# Fitting a minibinder to a strand edge of TsaE

The surface covered by this binder centred on the edge of a β-strand, flanked by loops and a helical patch that mixed hydrophobic and charged side chains. It belonged to the tRNA threonylcarbamoyladenosine biosynthesis protein TsaE from the Bacteroidota/Chlorobiota group.

Target sequence: MGRDFAITTKNETETINLGVKIASSLKNGDVIALYGDLGSGKTRLAKGICQGLDVKQMVNSPTFIIVNEYNSSKFHNIFHFDLYRLKSEDEILAMGFEDYMNNRGIILIEWPEHAERLLPLDTVKIHISHSAENENERWIKVEGIAI

Starting 76-residue minibinder: FSYSLVQRILFRGEDGRARVAAIRWSVEIADGRVRVTSRLEGAGENRREFERQHAEQYRRVEAEARRILAEERAAQ

In silico complex, binder last:
Amino acid sequence: MGRDFAITTKNETETINLGVKIASSLKNGDVIALYGDLGSGKTRLAKGICQGLDVKQMVNSPTFIIVNEYNSSKFHNIFHFDLYRLKSEDEILAMGFEDYMNNRGIILIEWPEHAERLLPLDTVKIHISHSAENENERWIKVEGIAI
Amino acid sequence: FSYSLVQRILFRGEDGRARVAAIRWSVEIADGRVRVTSRLEGAGENRREFERQHAEQYRRVEAEARRILAEERAAQ
Repeated sequence: MGRDFAITTKNETETINLGVKIASSLKNGDVIALYGDLGSGKTRLAKGICQGLDVKQMVNSPTFIIVNEYNSSKFHNIFHFDLYRLKSEDEILAMGFEDYMNNRGIILIEWPEHAERLLPLDTVKIHISHSAENENERWIKVEGIAI
Repeated sequence: FSYSLVQRILFRGEDGRARVAAIRWSVEIADGRVRVTSRLEGAGENRREFERQHAEQYRRVEAEARRILAEERAAQ
């Protein structure tokens, strides 16, 4: 049973640490959708989540990559999508997105807007926005999971 | 130790159609050394063009593996 919450992080390290805490409540088959503008911290949060899932690979902002598949010693695969460059739901389906959804891995999705109709009802949804007052602060709303 | 990484990349060939290519990476970090190997799938006849367009990505994966090695040494 998930619970919604919101938190302010003061810097990149706190955003990464929040990701690590979220990971402790994840299980194989979970889907996490990350919403926010360019530079909001989605990739930093994804890095924290991956660290908490025991991912050894470096987690960076993709340039042209639409999926990174990471292995883990404790979980099935972790599939890290960045859908920014995909123009439609049809392109997302054409890349085999549904096969990833049928895999028992953990799915992280940056820029999930074009995939919205494809997301399971129990998708964890995380919204990240900048603070108007403080460049390094992020306001983060988490729906569908408790930490 | 070692790890694998699969990266799927959207690219457009000369016919203008979007395709997805996959680079399958195998990275071994042992005895103060990094060994990176890769296999490109899904580029078809566009393999050489894909490799030219994404040369920086090939360099980036090796550089990242070397950074991991350096971090392991500094933590000693």

All structures and binding effects described here were predicted by computation, and none was measured. Each mutant was built from and compared with the parent sequence, meaning the best binder up to that point.

## The paired strand and its neighbours

The binder's first strand lay alongside the target's, hydrogen-bonding to the backbone of target Ile66, Val67 and Glu69. Its second strand and its helix met the surfaces on either side.

The mutant p.Val6Phe + p.Arg8Ile + p.Val20Thr was predicted to bind worse than the starting design. Binder Phe6 made the same contacts as valine. Ile8 preserved the backbone pairing but gave up arginine's salt bridge to target Glu69 and hydrogen bond to target Tyr100. On the second strand, Thr20 only grazed target Ile66, where valine had packed against both Ile66 and Met95. These losses may have outweighed the new contacts at binder Leu10 and Arg12.

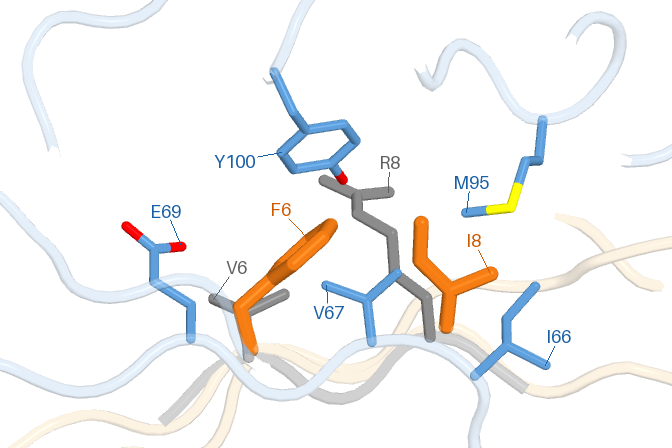
The changes p.Arg8Ile and p.Val6Phe, with old side chains gray, new ones orange, and target Ile66, Val67, Glu69, Met95 and Tyr100 blue. In every panel, a dashed line is a polar contact in that particular model; the discussion ignores those that don't recur across predictions.

With p.Gln7Leu + p.Ile9Ser + p.Glu64Gln, the design was far inferior by the score and could not be placed reliably on the target. In the parent sequence, Gln7 had hydrogen-bonded to target Asn68, Ile9 had covered target Phe64 and Ile65, and helix residue Glu64 had bonded to target Asn60. Leucine lacks a polar side chain and serine buries little surface, so either might have weakened the strand's hold.

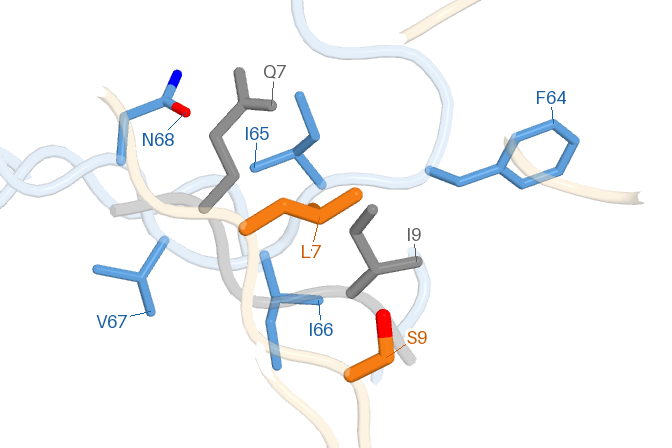
The changes p.Gln7Leu and p.Ile9Ser, overlaid on the parent's pose beside target Phe64, Ile65 and Asn68.

Predicted binding was far worse for p.Leu10Asp + p.Arg12Lys, which yielded no dependable complex. Binder Leu10 had rested against target Ile66 and Leu86, a hydrophobic site where a carboxylate would probably be costly. Lys12 retained the charge that had paired with target Glu91, though not arginine's reach.

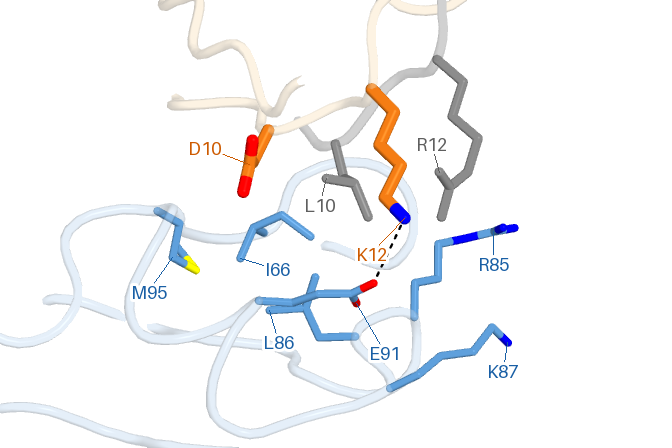
The changes p.Leu10Asp and p.Arg12Lys, with target Ile66, Leu86, Lys87 and Glu91.

The pair p.Tyr3Phe + p.Arg12Lys was far inferior by the score, and its placement was uncertain. Binder Tyr3 had leaned on target Gln57, and phenylalanine removed only its hydroxyl. The recurrence of Lys12 suggested that arginine mattered near target Glu91, but that change was never tested alone.

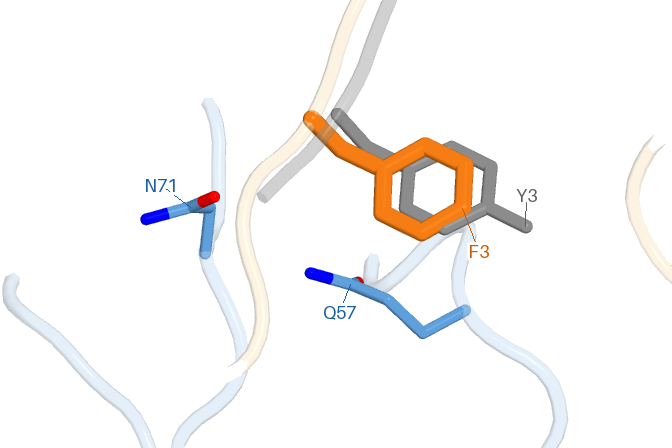
The change p.Tyr3Phe, near target Gln57 and Asn71.

Combining p.Arg8Leu + p.Glu64Val gave far worse predicted binding and no trustworthy arrangement of the chains. Leucine could not reproduce arginine's polar bonds to target Glu69 and Tyr100, nor could valine replace glutamate's bond to target Asn60. Either loss may have contributed.

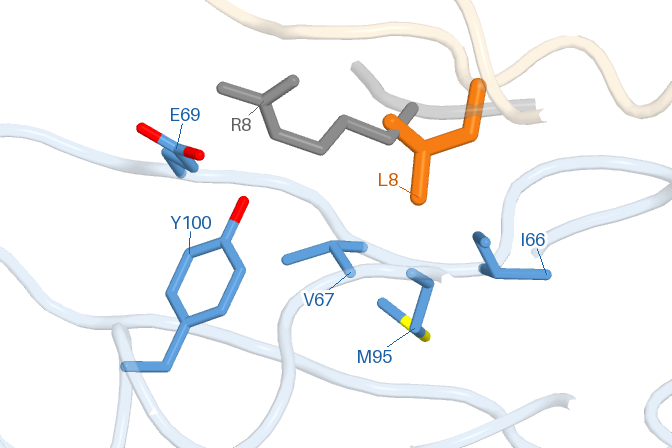
The change p.Arg8Leu, superimposed on the parent's pose near target Ile66, Val67, Glu69 and Tyr100.

Near the start of the strand, p.Tyr3His + p.Leu5Phe proved far inferior by the score. Binder Tyr3 had met target Gln57, while Leu5 had fitted against target Asn68 and Tyr70. A rigid ring may have suited the latter site poorly, but the model was too uncertain to show it.

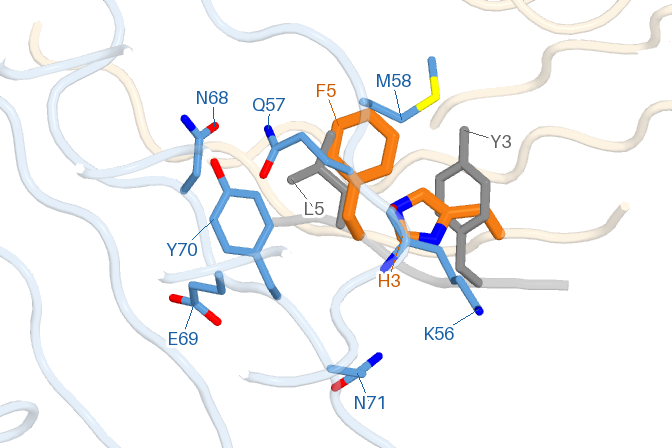
The changes p.Leu5Phe and p.Tyr3His, alongside target Gln57, Asn68 and Tyr70.

The mutant p.Ser4Arg + p.Leu5Ala + p.Arg8His was predicted to bind worse. The backbone hydrogen bond at binder position 4 switched from target Gln57 to Asn71, and the small Ala5 lost leucine's packing on target Asn68 and Tyr70. His8 kept the strand pairing and the bond to target Tyr100, but not the salt bridge. Reduced packing and lost charge pairing were both plausible costs.

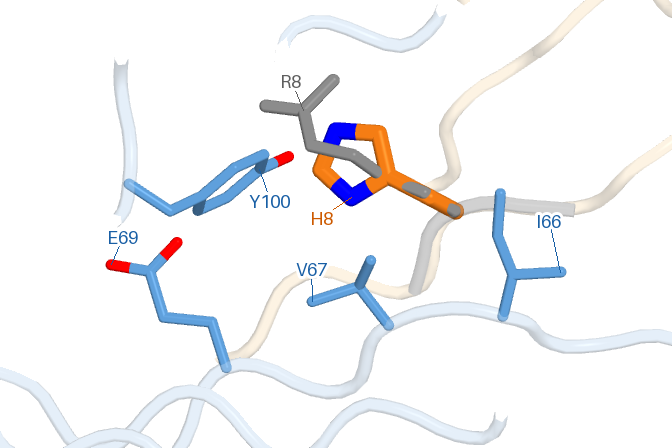
The change p.Arg8His, facing target Ile66, Val67, Glu69 and Tyr100.

## The strand and the helix beside the target loop

For p.Tyr3Met + p.Arg8Asn + p.Arg60Asn, the prediction was far worse binding, without a credible docked structure. The changes removed the ring beside target Gln57 and the positive charge beside target Glu69. Binder Arg60, in the helix, had only skimmed target Asn60 and Ser61, so its share was hard to judge.

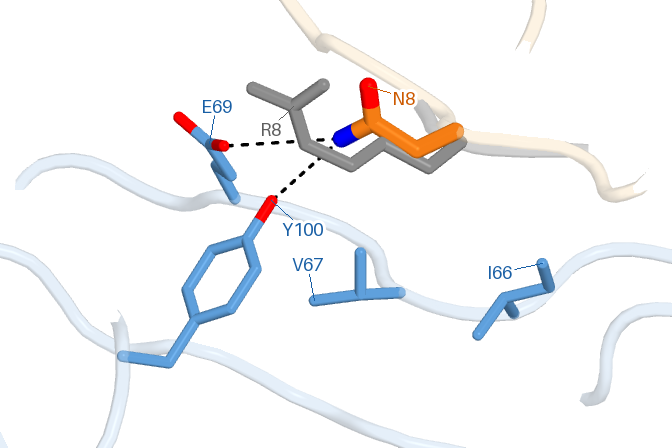
The change p.Arg8Asn, with target Val67, Glu69 and Tyr100.

The mutant p.Ser4Thr + p.Arg60Pro was superior by the score and replaced the starting design as the parent sequence. Binder Thr4 kept the backbone bond to target Gln57 and added a hydrogen bond to target Asn71. Pro60 hardly reached target Met58, although proline can bend a helix and may have altered the fit. Elsewhere, binder Leu10 gained a backbone bond with target Phe64 and packing on target Arg85, while Glu64 lost its bond to target Asn60. Those shifts had also appeared in inferior mutants, so they could not alone explain the gain.

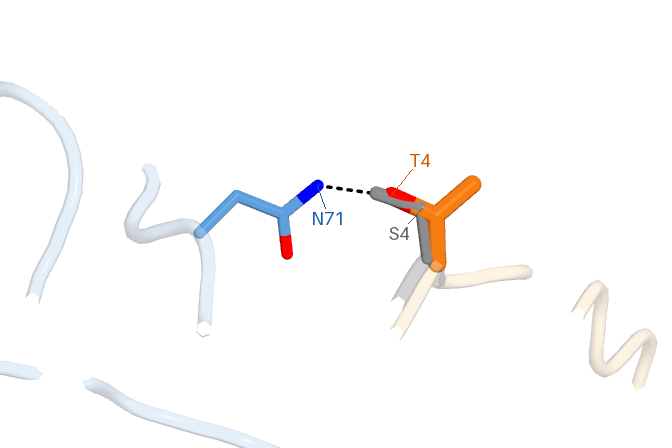
The change p.Ser4Thr, next to target Asn71.

On this background, p.Arg8Asn + p.Pro60Arg + p.Glu64Val was predicted to bind far worse, and no reliable binding mode emerged. It undid the proline, removed the salt bridge to target Glu69 and shortened the side chain that had lain on target Met58. The effects could not be separated.

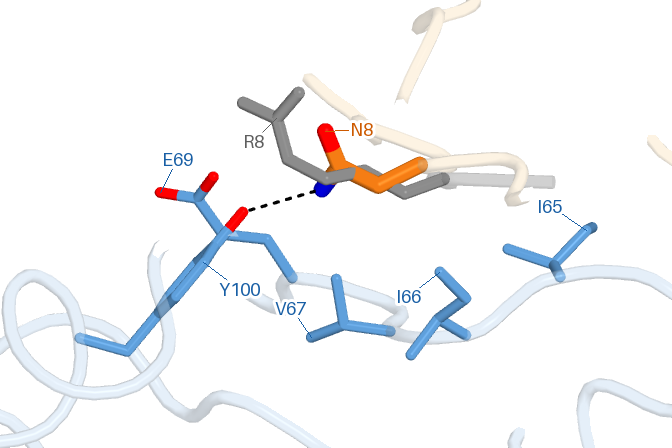
The change p.Arg8Asn, beside target Ile65, Ile66, Val67 and Glu69.

Within the helix, p.Val61Leu + p.Arg67Glu was far inferior by the score. Binder Leu61 lost valine's faint contact with target Met58, and Glu67 acquired an equally faint one. Farther away, binder Phe1 left target Lys56 and binder Gln53 left target Phe64. The local contacts did not explain so large a drop.

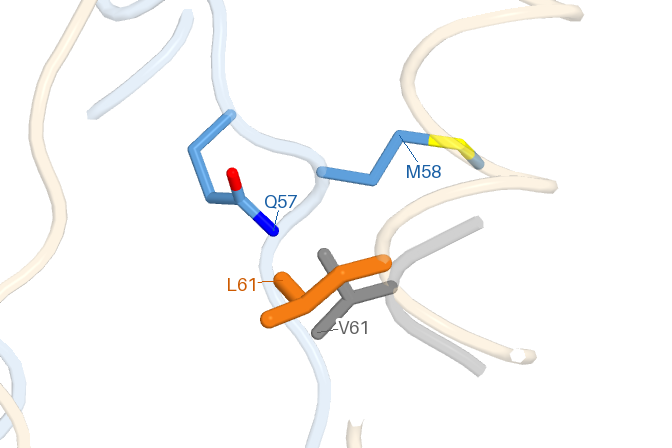
The change p.Val61Leu, near target Gln57 and Met58.

## The sheet and the target's helical patch

Better binding was predicted for p.Arg8Asn + p.Val20Tyr + p.Gln53Ile, and all three changes were carried forward. Binder Asn8 maintained the strand pairing and hydrogen-bonded to target Glu69 and the backbone of target Val67. Where Val20 had reached only target Ile66, Tyr20 also covered target Met95 and bonded to the backbone of target Glu91. Ile53 offered target Phe64 a nonpolar partner in place of glutamine. Since Asn8 had featured in far inferior mutants, its new companions seemed the likelier source of the gain.

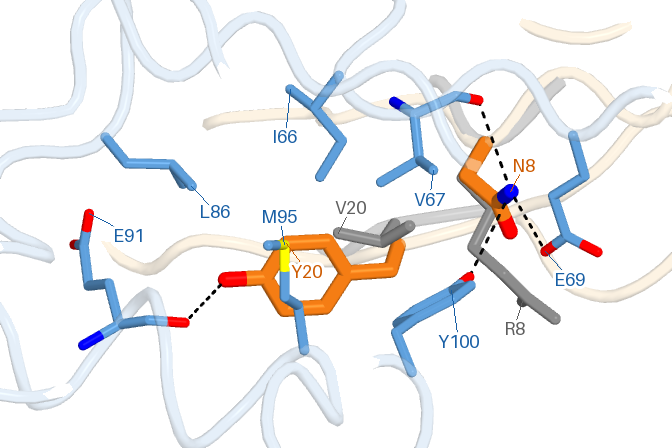
The changes p.Arg8Asn and p.Val20Tyr, among target Ile66, Val67, Glu69, Glu91 and Met95.

The mutant p.Leu10Gln + p.Glu64Lys + p.Ile68Val was about level by the score and was not adopted. Binder Gln10 held the backbone bond to target Phe64 and the packing on target Ile66, but released target Arg85 and Leu86. Lys64 made only glancing contacts, and Val68 still met target Lys56. New packing by binder Tyr3 and Leu5 on target Lys56 and Gln57, respectively, may have compensated.

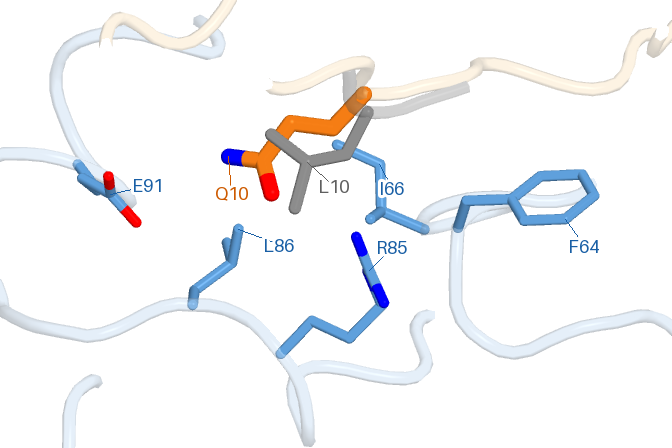
The change p.Leu10Gln, with target Phe64, Ile66, Arg85 and Leu86.

Introducing p.Asn8Asp + p.Arg12Trp made predicted binding far worse. Binder Asp8 bonded to target Tyr100 instead of Glu69, whose negative charge probably repelled it. Trp12 lay against target Arg85 and Glu91, but lacked arginine's hydrogen bond to the former's backbone and salt bridge to the latter. Both changes seemed to match these acidic sites less well.

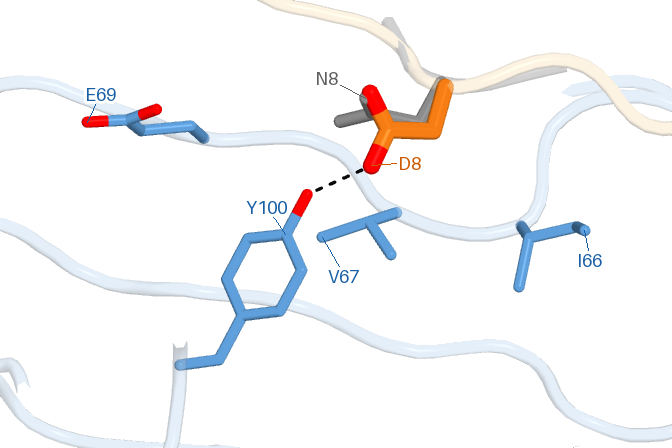
The change p.Asn8Asp, opposite target Val67, Glu69 and Tyr100.

By the score, p.Asn8Arg + p.Tyr20Val + p.Gln57Asp was far inferior. Binder Arg8 recovered its salt bridge to target Glu69, but Val20 surrendered the contacts with target Met95 and Glu91. In the binder's helix, Asp57 put a charge against hydrophobic target Ile65. The restored salt bridge apparently could not offset the accompanying changes.

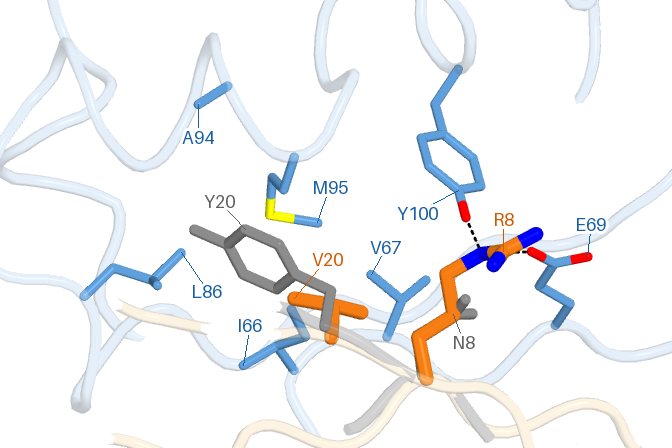
The changes p.Asn8Arg and p.Tyr20Val, near target Ile66, Glu69, Met95 and Tyr100.

On the second strand, p.Gly16Met + p.Ala18Phe was predicted to bind far worse. Binder Met16 found no lasting partner, whereas Phe18 packed against target Leu86, Glu91 and Ala94. Meanwhile, binder Leu10 lost its backbone bond to target Phe64 and its contact with target Arg85. The added bulk may have displaced the first strand, or losing glycine may have strained the fold.

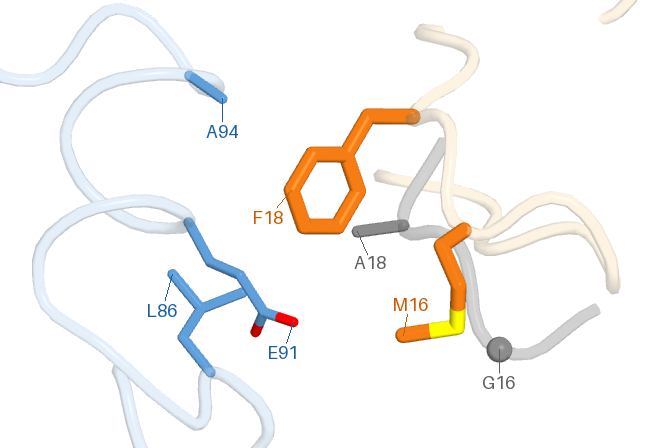
The changes p.Ala18Phe and p.Gly16Met, beside target Leu86, Glu91 and Ala94.

## Where strand and helix meet the loop

The pair p.Gln7Met + p.Arg67Gln came out far inferior by the score. Binder Met7 still lay on target Ile65, and Gln67 packed against target Met58, where arginine had merely brushed target Lys56. However, binder Gln57, Glu64 and Ile68 lost their respective contacts with target Ile65, Val59 and Lys56, suggesting a less well seated helix.

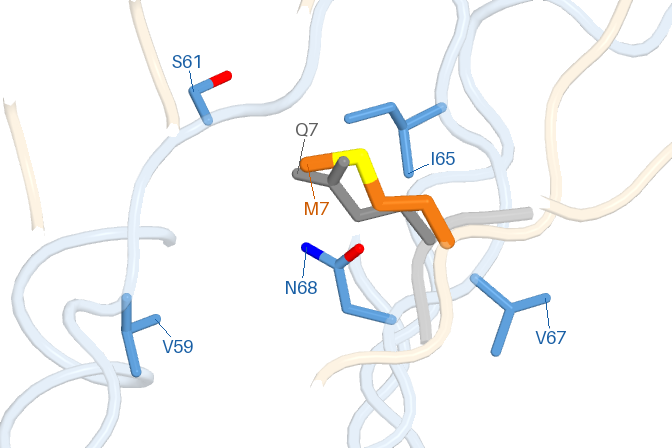
The change p.Gln7Met, with target Val59, Ile65 and Asn68.

The mutant p.Leu5Ile + p.Pro60Arg + p.Glu64Val + p.Arg67Gln was predicted to bind better and was kept. Binder Ile5 stayed on target Tyr70 and exchanged target Asn68 for Gln57. Arg60 packed against target Val59, which proline had scarcely reached, and bonded to the backbone of target Asn60. Val64 remained on target Gln57, while Gln67 had no stable contact. Binder Gln7 regained its bond to target Asn68, although Asn8 lost its side-chain hydrogen bonds and Thr4 its backbone bond to target Gln57. A better fit along the loop was a possible explanation. Arg60, Val64 and Gln67 had all appeared in far inferior mutants, so their value probably depended on the surrounding sequence.

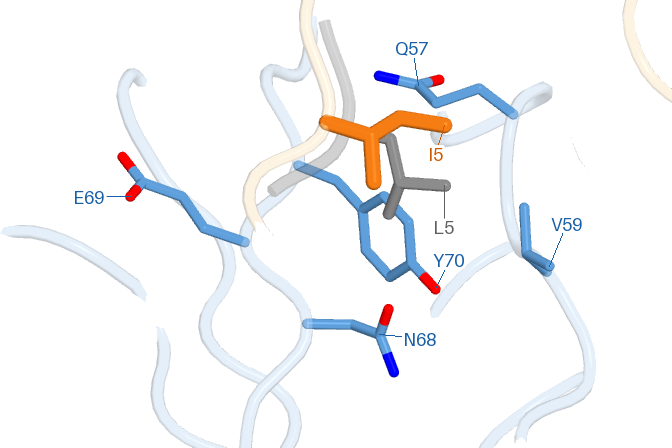
The change p.Leu5Ile, alongside target Gln57, Asn68 and Tyr70.

## The interface as a whole

That mutant was the best design overall, far superior to the start by the score and with a confidently predicted interface. It carried p.Ser4Thr + p.Leu5Ile + p.Arg8Asn + p.Val20Tyr + p.Gln53Ile + p.Glu64Val + p.Arg67Gln.

Final sequence: FSYTIVQNILFRGEDGRARYAAIRWSVEIADGRVRVTSRLEGAGENRREFERIHAEQYRRVEAVARQILAEERAAQ

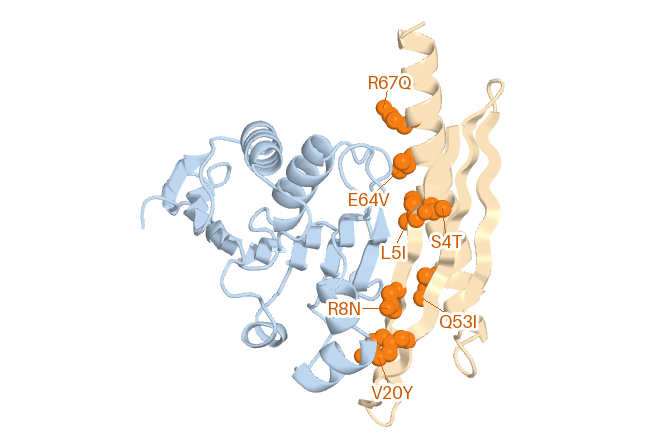
The whole final complex, with the target pale blue, the binder pale orange and the side chains that differ from the start as orange spheres.

Because changes always came in groups, the preferences at single positions remained inferences. The predictions favored an intact backbone pairing of binder positions 6, 8 and 10 with target Glu69, Val67, Ile66 and Phe64. Around it, they favored aliphatic side chains at binder positions 5, 9 and 10, glutamine at 7 facing target Asn68, and arginine at 12 facing target Glu91. Binder position 8 accommodated arginine or, alongside Tyr20 and Ile53, asparagine.

On one flank, the favored design laid Tyr20 across target Ile66, Leu86, Ala94 and Met95, combining a broad ring with a hydrogen bond to the target backbone. On the other, its helix set Ile53 on target Phe64, neutral Gln57 on target Ile65, and Arg60, Val64 and Ile68 along the target loop from Lys56 to Asn60.

The predictions disfavored combinations that put acidic residues at binder positions 8, 10, 57 or 67, made position 8 purely hydrophobic, replaced Arg12, shrank positions 5, 9 or 20, or enlarged 16 and 18 together. What they favored on this target was a fully paired strand with closely fitted, largely hydrophobic cover on both sides.